# Reworking a nanobody against RhaR, one change at a time

The target is the HTH-type transcriptional activator RhaR, from Bacteroidota.

Target sequence: MSTGQLEIAENSPDKYLLEKMMKIVQLRYSDPLFNVSVFIEELGISRSLLHKKLQSLVGQSAGRFIRNYRLNKAKEIISIHPGMNISEVAYSVGFNDPKYFTRCFTKRYGVAPSVYSLNLHES

Starting nanobody, numbered straight along the chain: EVQLVESGGGLVQTGDSLRLSCAASGSLSSYNFMAWFRQAPGKQRELVARVTSYGSTDYADFAKVRFTISRDTAKQTVYLQMSSLRPEDTAVYYCAVWIGGRPYWGQGTQVTVSS

Computed backbone of the complex, before any changes:
């Protein structure tokens, strides 16, 4: 990024949309009923436009974007709260099925959440 | 710090109904959701139902038909209406609130369902 000049990416319509998407997900990710349809409604844009923009900006479908945000928050919670069991972590980030959460976390990060927690809190 | 007080537990018969209450003390200005969990002897604590700060509800499969979670935001109170109780519903029922991604637990109230 160049210094001293107004950055085109900083002021682009895509940057403002991404910021709005991130704010909505940050507020709603822990709600198990928050999904792509609710996301579209709160953004006030069409499903096709959301799909195109998410693909171009972050390379993800809208559903994967929400799920990956939840999984990243799960990593953060495990780091901060070593006393929480894995089902509590799953509920904290908007999953209603801890087994499904475990499969998704393992697929994304290569280790089960319990193993991740053990490795992080025991050297 | 928020404190949660459960009430309404007791000994009932199979087929009875029971209403649990959970009152929050202290300021509850921002939270993710409030929930009921239960723990039977020798088992792990499990989600029964939850209600988000936006009013959305979510239920465990065993609870979907027989139990209803509700809240009174003015009283900072969440309720669990339990119907058609069975002996397998015997457990300590815990109220919880998630704030900043972390649960705060009540002391629990015993529900015992006799055959």

Nothing below was measured: the structures, contacts and binding effects are all computational predictions.

## S56I and R102E

The first variant made two changes to the starting design, S to I at position 56 and R to E at position 102. S56, in CDR2, hydrogen-bonded to the target's D31 and touched L33. R102, in CDR3, lay against H81. Given both changes, the variant was expected to fall short of the starting design in binding the target, so the start remained the current lead. The model couldn't place either new side chain with confidence. Isoleucine can't replace serine's hydrogen bond, and glutamate reverses arginine's charge, so either change may have hurt.

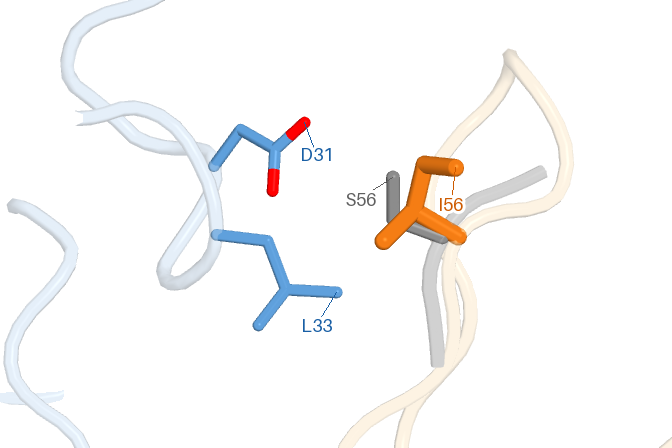
Close-up of S56I laid onto the earlier design's pose, with the old side chain in gray, the new one in orange and the target's D31 and L33 in blue. Here and below, any dashes link polar atoms that lie close in one sampled model; the discussion ignores those that don't recur across predictions.

## R50E and W98T

Next came R to E at position 50 with W to T at position 98. R50, in CDR2, hydrogen-bonded to the backbone of the target's Y91 and F95 and packed against P32 and Y91. W98, in CDR3, sat against E88 and S92 and hydrogen-bonded to S92. Our model estimated that the pair greatly diminished binding, and the current lead stayed put. Neither replacement had a reliable predicted position. A plausible reading is that the variant lost both a positive charge and a broad aromatic surface, though the pair can't say which mattered more.

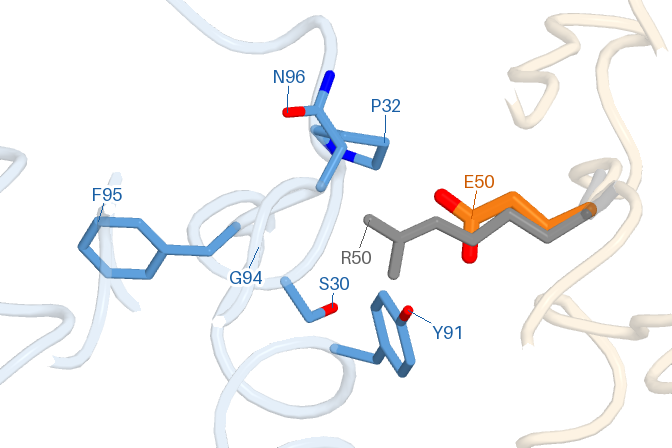
Close-up of R50E laid onto the earlier design's pose, with the target's S30, P32, Y91, G94, F95 and N96.

## G101L

This variant changed G to L at position 101 in CDR3, where the glycine's backbone hydrogen-bonded to the target's S92. It behaved as a binder roughly equivalent to the current lead in the predictions, so it wasn't carried forward. The backbone bond survived, and L101 gained contact with I77, a sensible nonpolar pairing. Elsewhere, Y54 picked up contacts with D31 while T52 and S56 lost theirs. Those gains and losses may have roughly cancelled out.

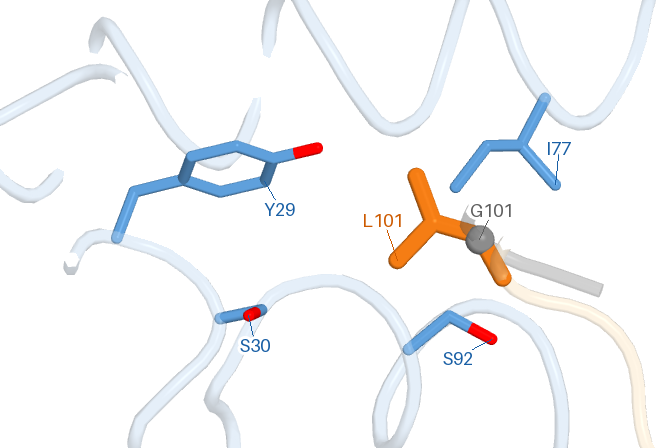
Close-up of G101L, with the target's Y29, S30, I77 and S92.

## T57V and W98F

Here T became V at position 57 in CDR2, and W became F at position 98. T57 had only marginal contact with the target's L33, while W98 still had its contacts with E88 and S92. Given these changes, the variant was expected to surpass the current lead in binding the target, and it became the new lead. V57 stayed just as marginal. F98 still packed against S92 but lost the hydrogen bond there and the contact with E88, and G101's backbone bond to S92 was missing too. The contacts therefore don't explain the predicted gain, and the two changes weren't tested apart.

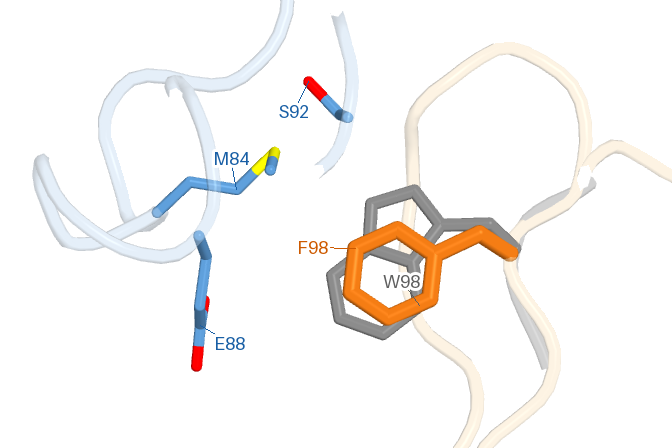
Close-up of W98F, with the target's M84, E88 and S92.

## N32Q

N to Q at position 32 was a single change in CDR1. N32 packed against the target's S30 and hydrogen-bonded to it. Our model estimated that the change boosted binding, so Q32 was carried forward in the new current lead. Q32 kept its packing on S30 but swapped the old hydrogen bond for one to the backbone of S92. Glutamine has the same amide group on a longer side chain, and that extra length probably let it reach S92.

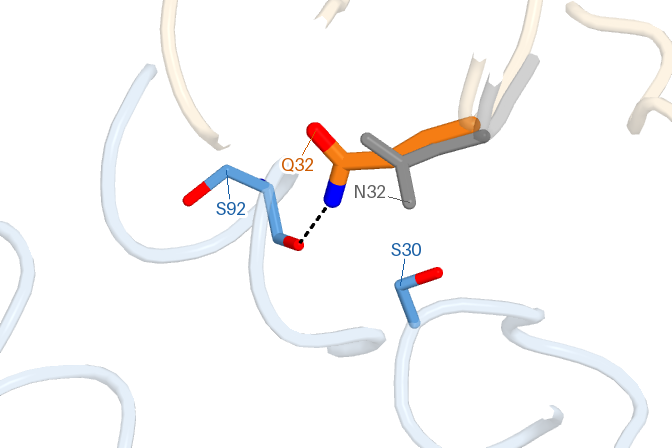
Close-up of N32Q, with the target's S30 and S92.

## Y54E

The next variant put E in place of Y at position 54 in CDR2, where the tyrosine lay against the target's R28. It behaved as a badly compromised binder in the predictions, and the current lead was unchanged. That's instructive, because E54 was modelled in a salt bridge with R28, which sounds like an upgrade on paper. The likeliest reading is that one charge pair didn't make up for the lost aromatic surface.

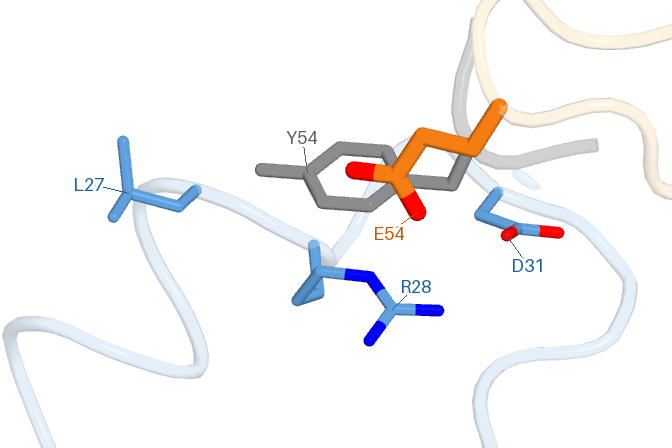
Close-up of Y54E, with the target's L27, R28 and D31.

## D58S

This change was D to S at position 58, near the end of CDR2, where the aspartate packed against the target's P32. Given D58S, the variant was expected to surpass the current lead by a wide margin, and it took over as the new one. S58 now sat against L33. R50 gained hydrogen bonds to the backbone of S30 and to N96, and Y54 gained one to D31, while S56 gave up its packing on L33. A small, uncharged residue probably suits the nonpolar P32 and L33 better than a negative charge does.

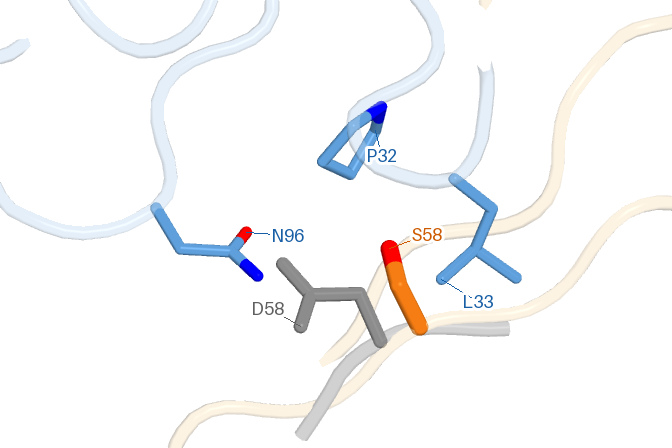
Close-up of D58S, with the target's P32, L33 and N96.

## R50F

With S58 in place, this variant changed R to F at position 50. In the current lead, R50 hydrogen-bonded to the backbone of the target's S30, Y91 and F95 and to N96, and packed on P32. Our model estimated that the change diminished binding severely, so R50 stayed. F50 had no dependable predicted placement. Phenylalanine's side chain can't form conventional hydrogen bonds, so that whole network would be expected to go.

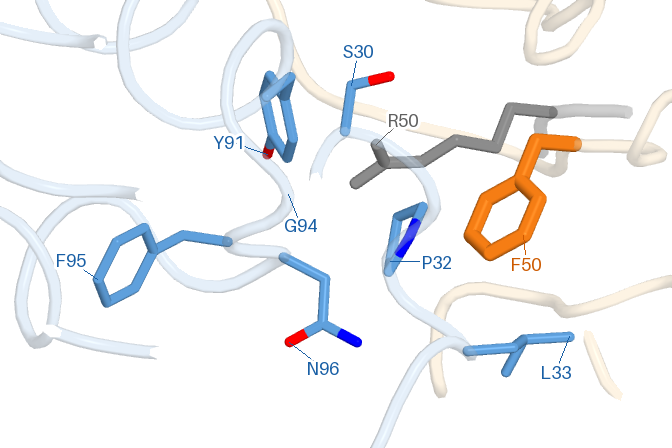
Close-up of R50F, with the target's S30, P32, L33, Y91, G94, F95 and N96.

## Y54V and S58N

Two CDR2 changes came together here: Y to V at position 54 and S to N at position 58. Y54 packed against the target's R28 and D31 and hydrogen-bonded to D31, while S58 rested on L33. The variant behaved as a severely compromised binder in the predictions, and the current lead held. V54 kept only a trace of contact with D31, and N58 shifted to P32. R50's bond to the S30 backbone, G101's backbone bond to S92 and R102's contact with M84 also disappeared. Valine lacks tyrosine's ring and hydroxyl, which may account for part of this, but the share due to N58 is unknown.

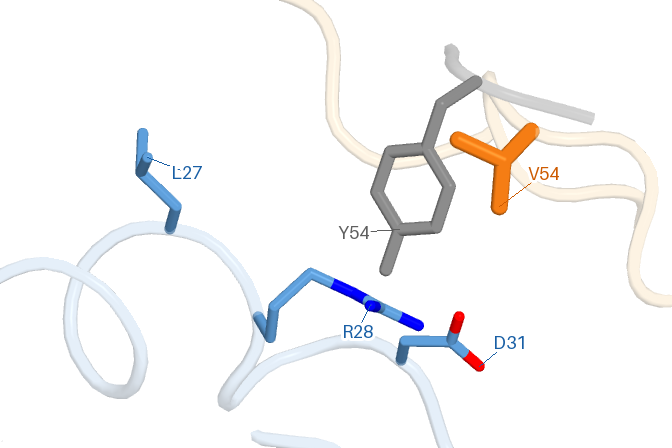
Close-up of Y54V, with the target's L27, R28 and D31.

## F33G

F to G at position 33 removed a CDR1 side chain that packed against the target's Y91 and S92. Given this change, the variant was expected to fall far short of the current lead in binding the target, and F33 was kept. The model had no firm position for G33. Glycine has no side chain to fill the space, so the loss of aromatic contact with Y91 is the natural suspect.

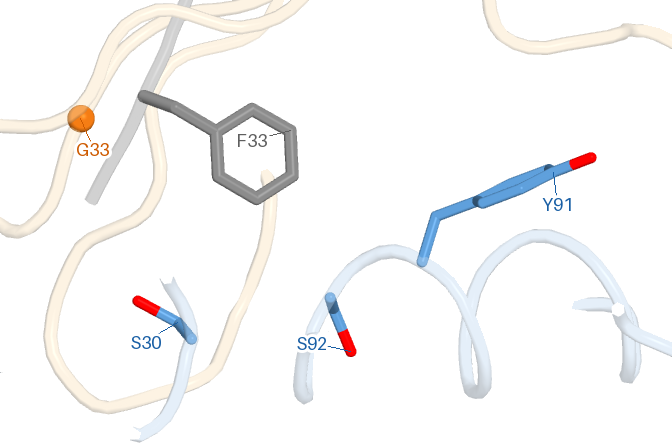
Close-up of F33G, with the target's S30, Y91 and S92.

## T52P and G101P

This variant introduced two prolines, T to P at position 52 in CDR2 and G to P at position 101. T52 packed against the target's D31, and G101's backbone hydrogen-bonded to S92. Our model estimated that the pair sharply diminished binding, so neither was carried forward. P52 held no lasting contact with the target. P101 touched I77, H81 and M84 but lost the bond to S92, and Y54 let go of D31. Proline's rigid ring can disturb a loop, which may be the cause, though the two sites can't be separated.

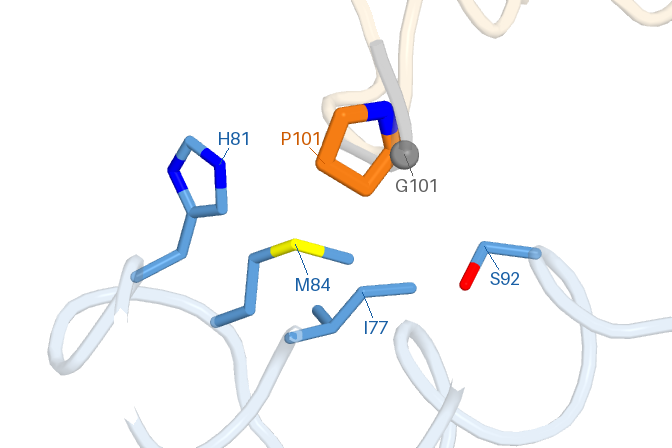
Close-up of G101P, with the target's I77, H81, M84 and S92.

## G101R

G to R at position 101 tried a long, charged side chain where the glycine's backbone bonded to the target's S92. The variant behaved as a far weaker binder than the current lead in the predictions, and G101 stayed. R101 couldn't be placed confidently. K73 lies in this neighborhood, so bulk and like-charge repulsion are both possible reasons.

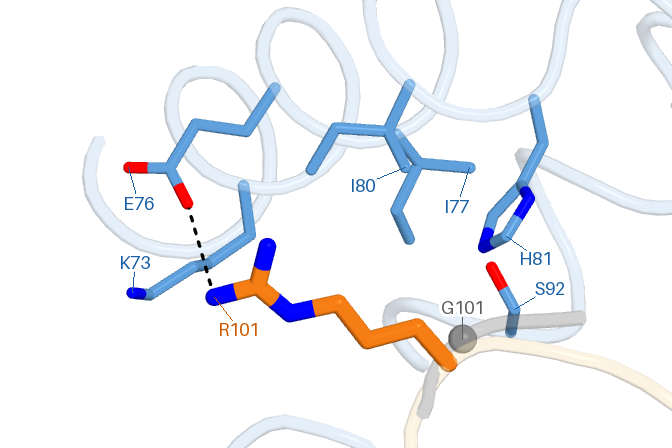
Close-up of G101R, with the target's K73, E76, I77, I80, H81 and S92.

## R50S and R102K

Two arginines changed here, R to S at position 50 and R to K at position 102. R50 had its hydrogen bonds to S30, Y91, F95 and N96 on the target, and R102 packed against H81 and M84. Given both changes, the variant was expected to fall far short of the current lead in binding the target, which stayed as it was. Neither new residue had a trustworthy pose. Serine is too short to stand in for arginine's reach, a likely factor, while the effect of K102 remains unresolved.

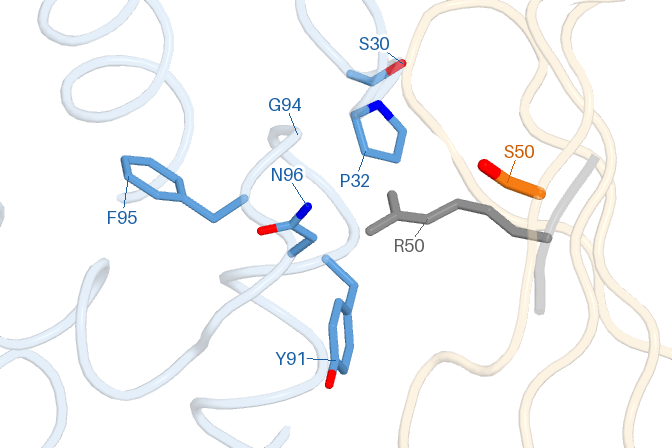
Close-up of R50S, with the target's S30, P32, Y91, G94, F95 and N96.

## S58R

S to R at position 58 replaced the small serine resting on the target's L33. Our model estimated that this change diminished binding by a large amount, and S58 was retained. R58 had no clear predicted position. A long, charged side chain is probably a poor match for the space beside P32 and L33.

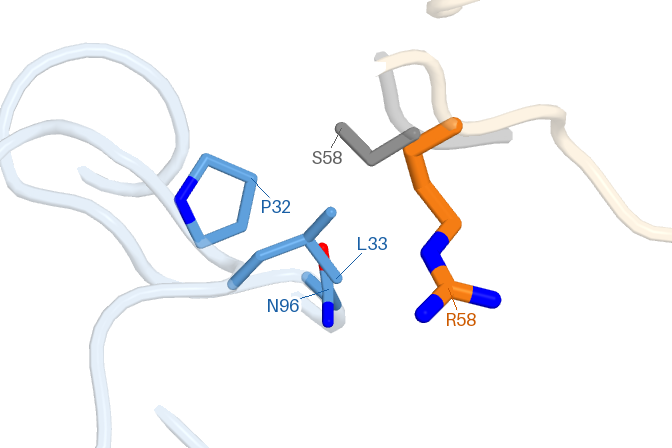
Close-up of S58R, with the target's P32, L33 and N96.

## V57M

V to M at position 57 swapped one nonpolar residue for a longer one. V57 made only slight contact with the target's L33. The variant behaved as a binder about equivalent to the current lead in the predictions, so V57 stayed. M57 made the same slight contact, which fits a position that has little to do with the target.

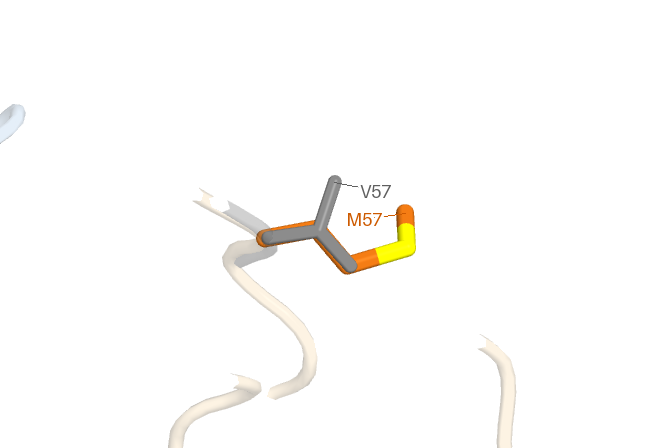
Close-up of V57M, where no target residue is close enough to be drawn.

## R50Y and G100I

The last variant paired R to Y at position 50 with G to I at position 100 in CDR3. R50 held the same hydrogen-bond network as before, and G100's backbone bonded to the target's H81. Given the pair, the variant was expected to fall well short of the current lead in binding the target, so neither change was kept. Neither residue was placed with confidence. Tyrosine is polar but lacks arginine's positive charge, which may matter here, and I100's contribution can't be separated.

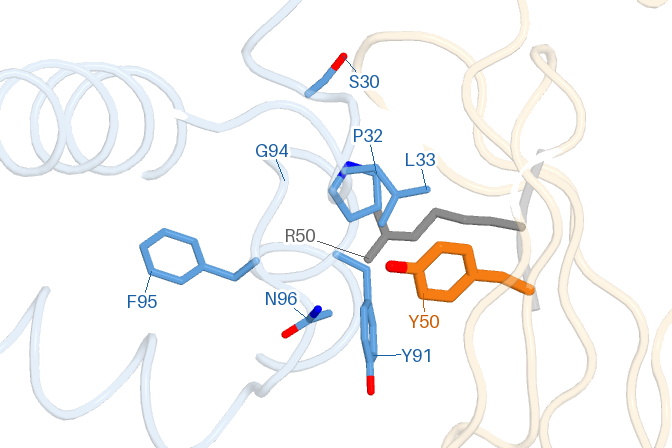
Close-up of R50Y, with the target's S30, P32, L33, Y91, G94, F95 and N96.

## The final design

The overall best was the D58S variant, which carries N32Q, T57V, W98F and D58S. It was predicted to bind far better than the starting design.

Final nanobody: EVQLVESGGGLVQTGDSLRLSCAASGSLSSYQFMAWFRQAPGKQRELVARVTSYGSVSYADFAKVRFTISRDTAKQTVYLQMSSLRPEDTAVYYCAVFIGGRPYWGQGTQVTVSS

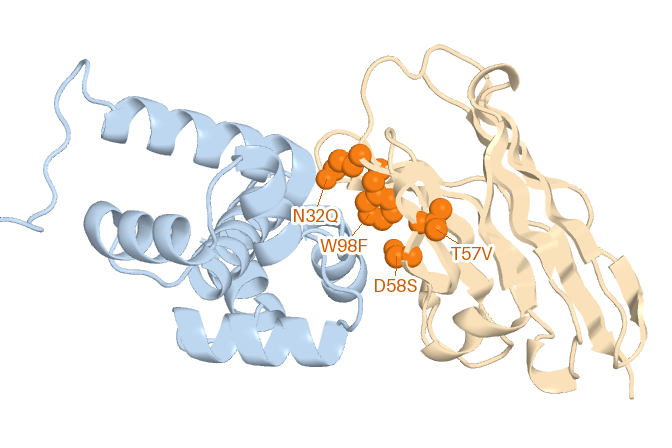
The whole final complex, with the target in pale blue, the binder in pale orange and the side chains that differ from the start as orange spheres.

## What this target wants from a binder

The predictions favor keeping R50 above all. It reaches S30, Y91, F95 and N96 on the target, and F alone, or E, S or Y alongside another change, all came out far worse. They also favor aromatic side chains at 33, against Y91 and S92, and at 54, against R28 and D31. A salt bridge to R28 was no substitute at 54.

Position 58 looks best small and uncharged beside P32 and L33: S was strongly favored over D, and R was strongly disfavored. N also fared badly, but only together with Y54V. At 32, a glutamine long enough to reach S92 was preferred to asparagine.

Position 98 seems to suit an aromatic, with F in the best design, though its changes always came with another. At 101, glycine is the safe choice: L was tolerated in the starting design, R was not tolerated later, and P failed alongside T52P. Position 57 appears forgiving. Changes at 52, 56, 100 and 102 were only tested in losing pairs, so the cautious course is to leave those residues alone until each is tried singly.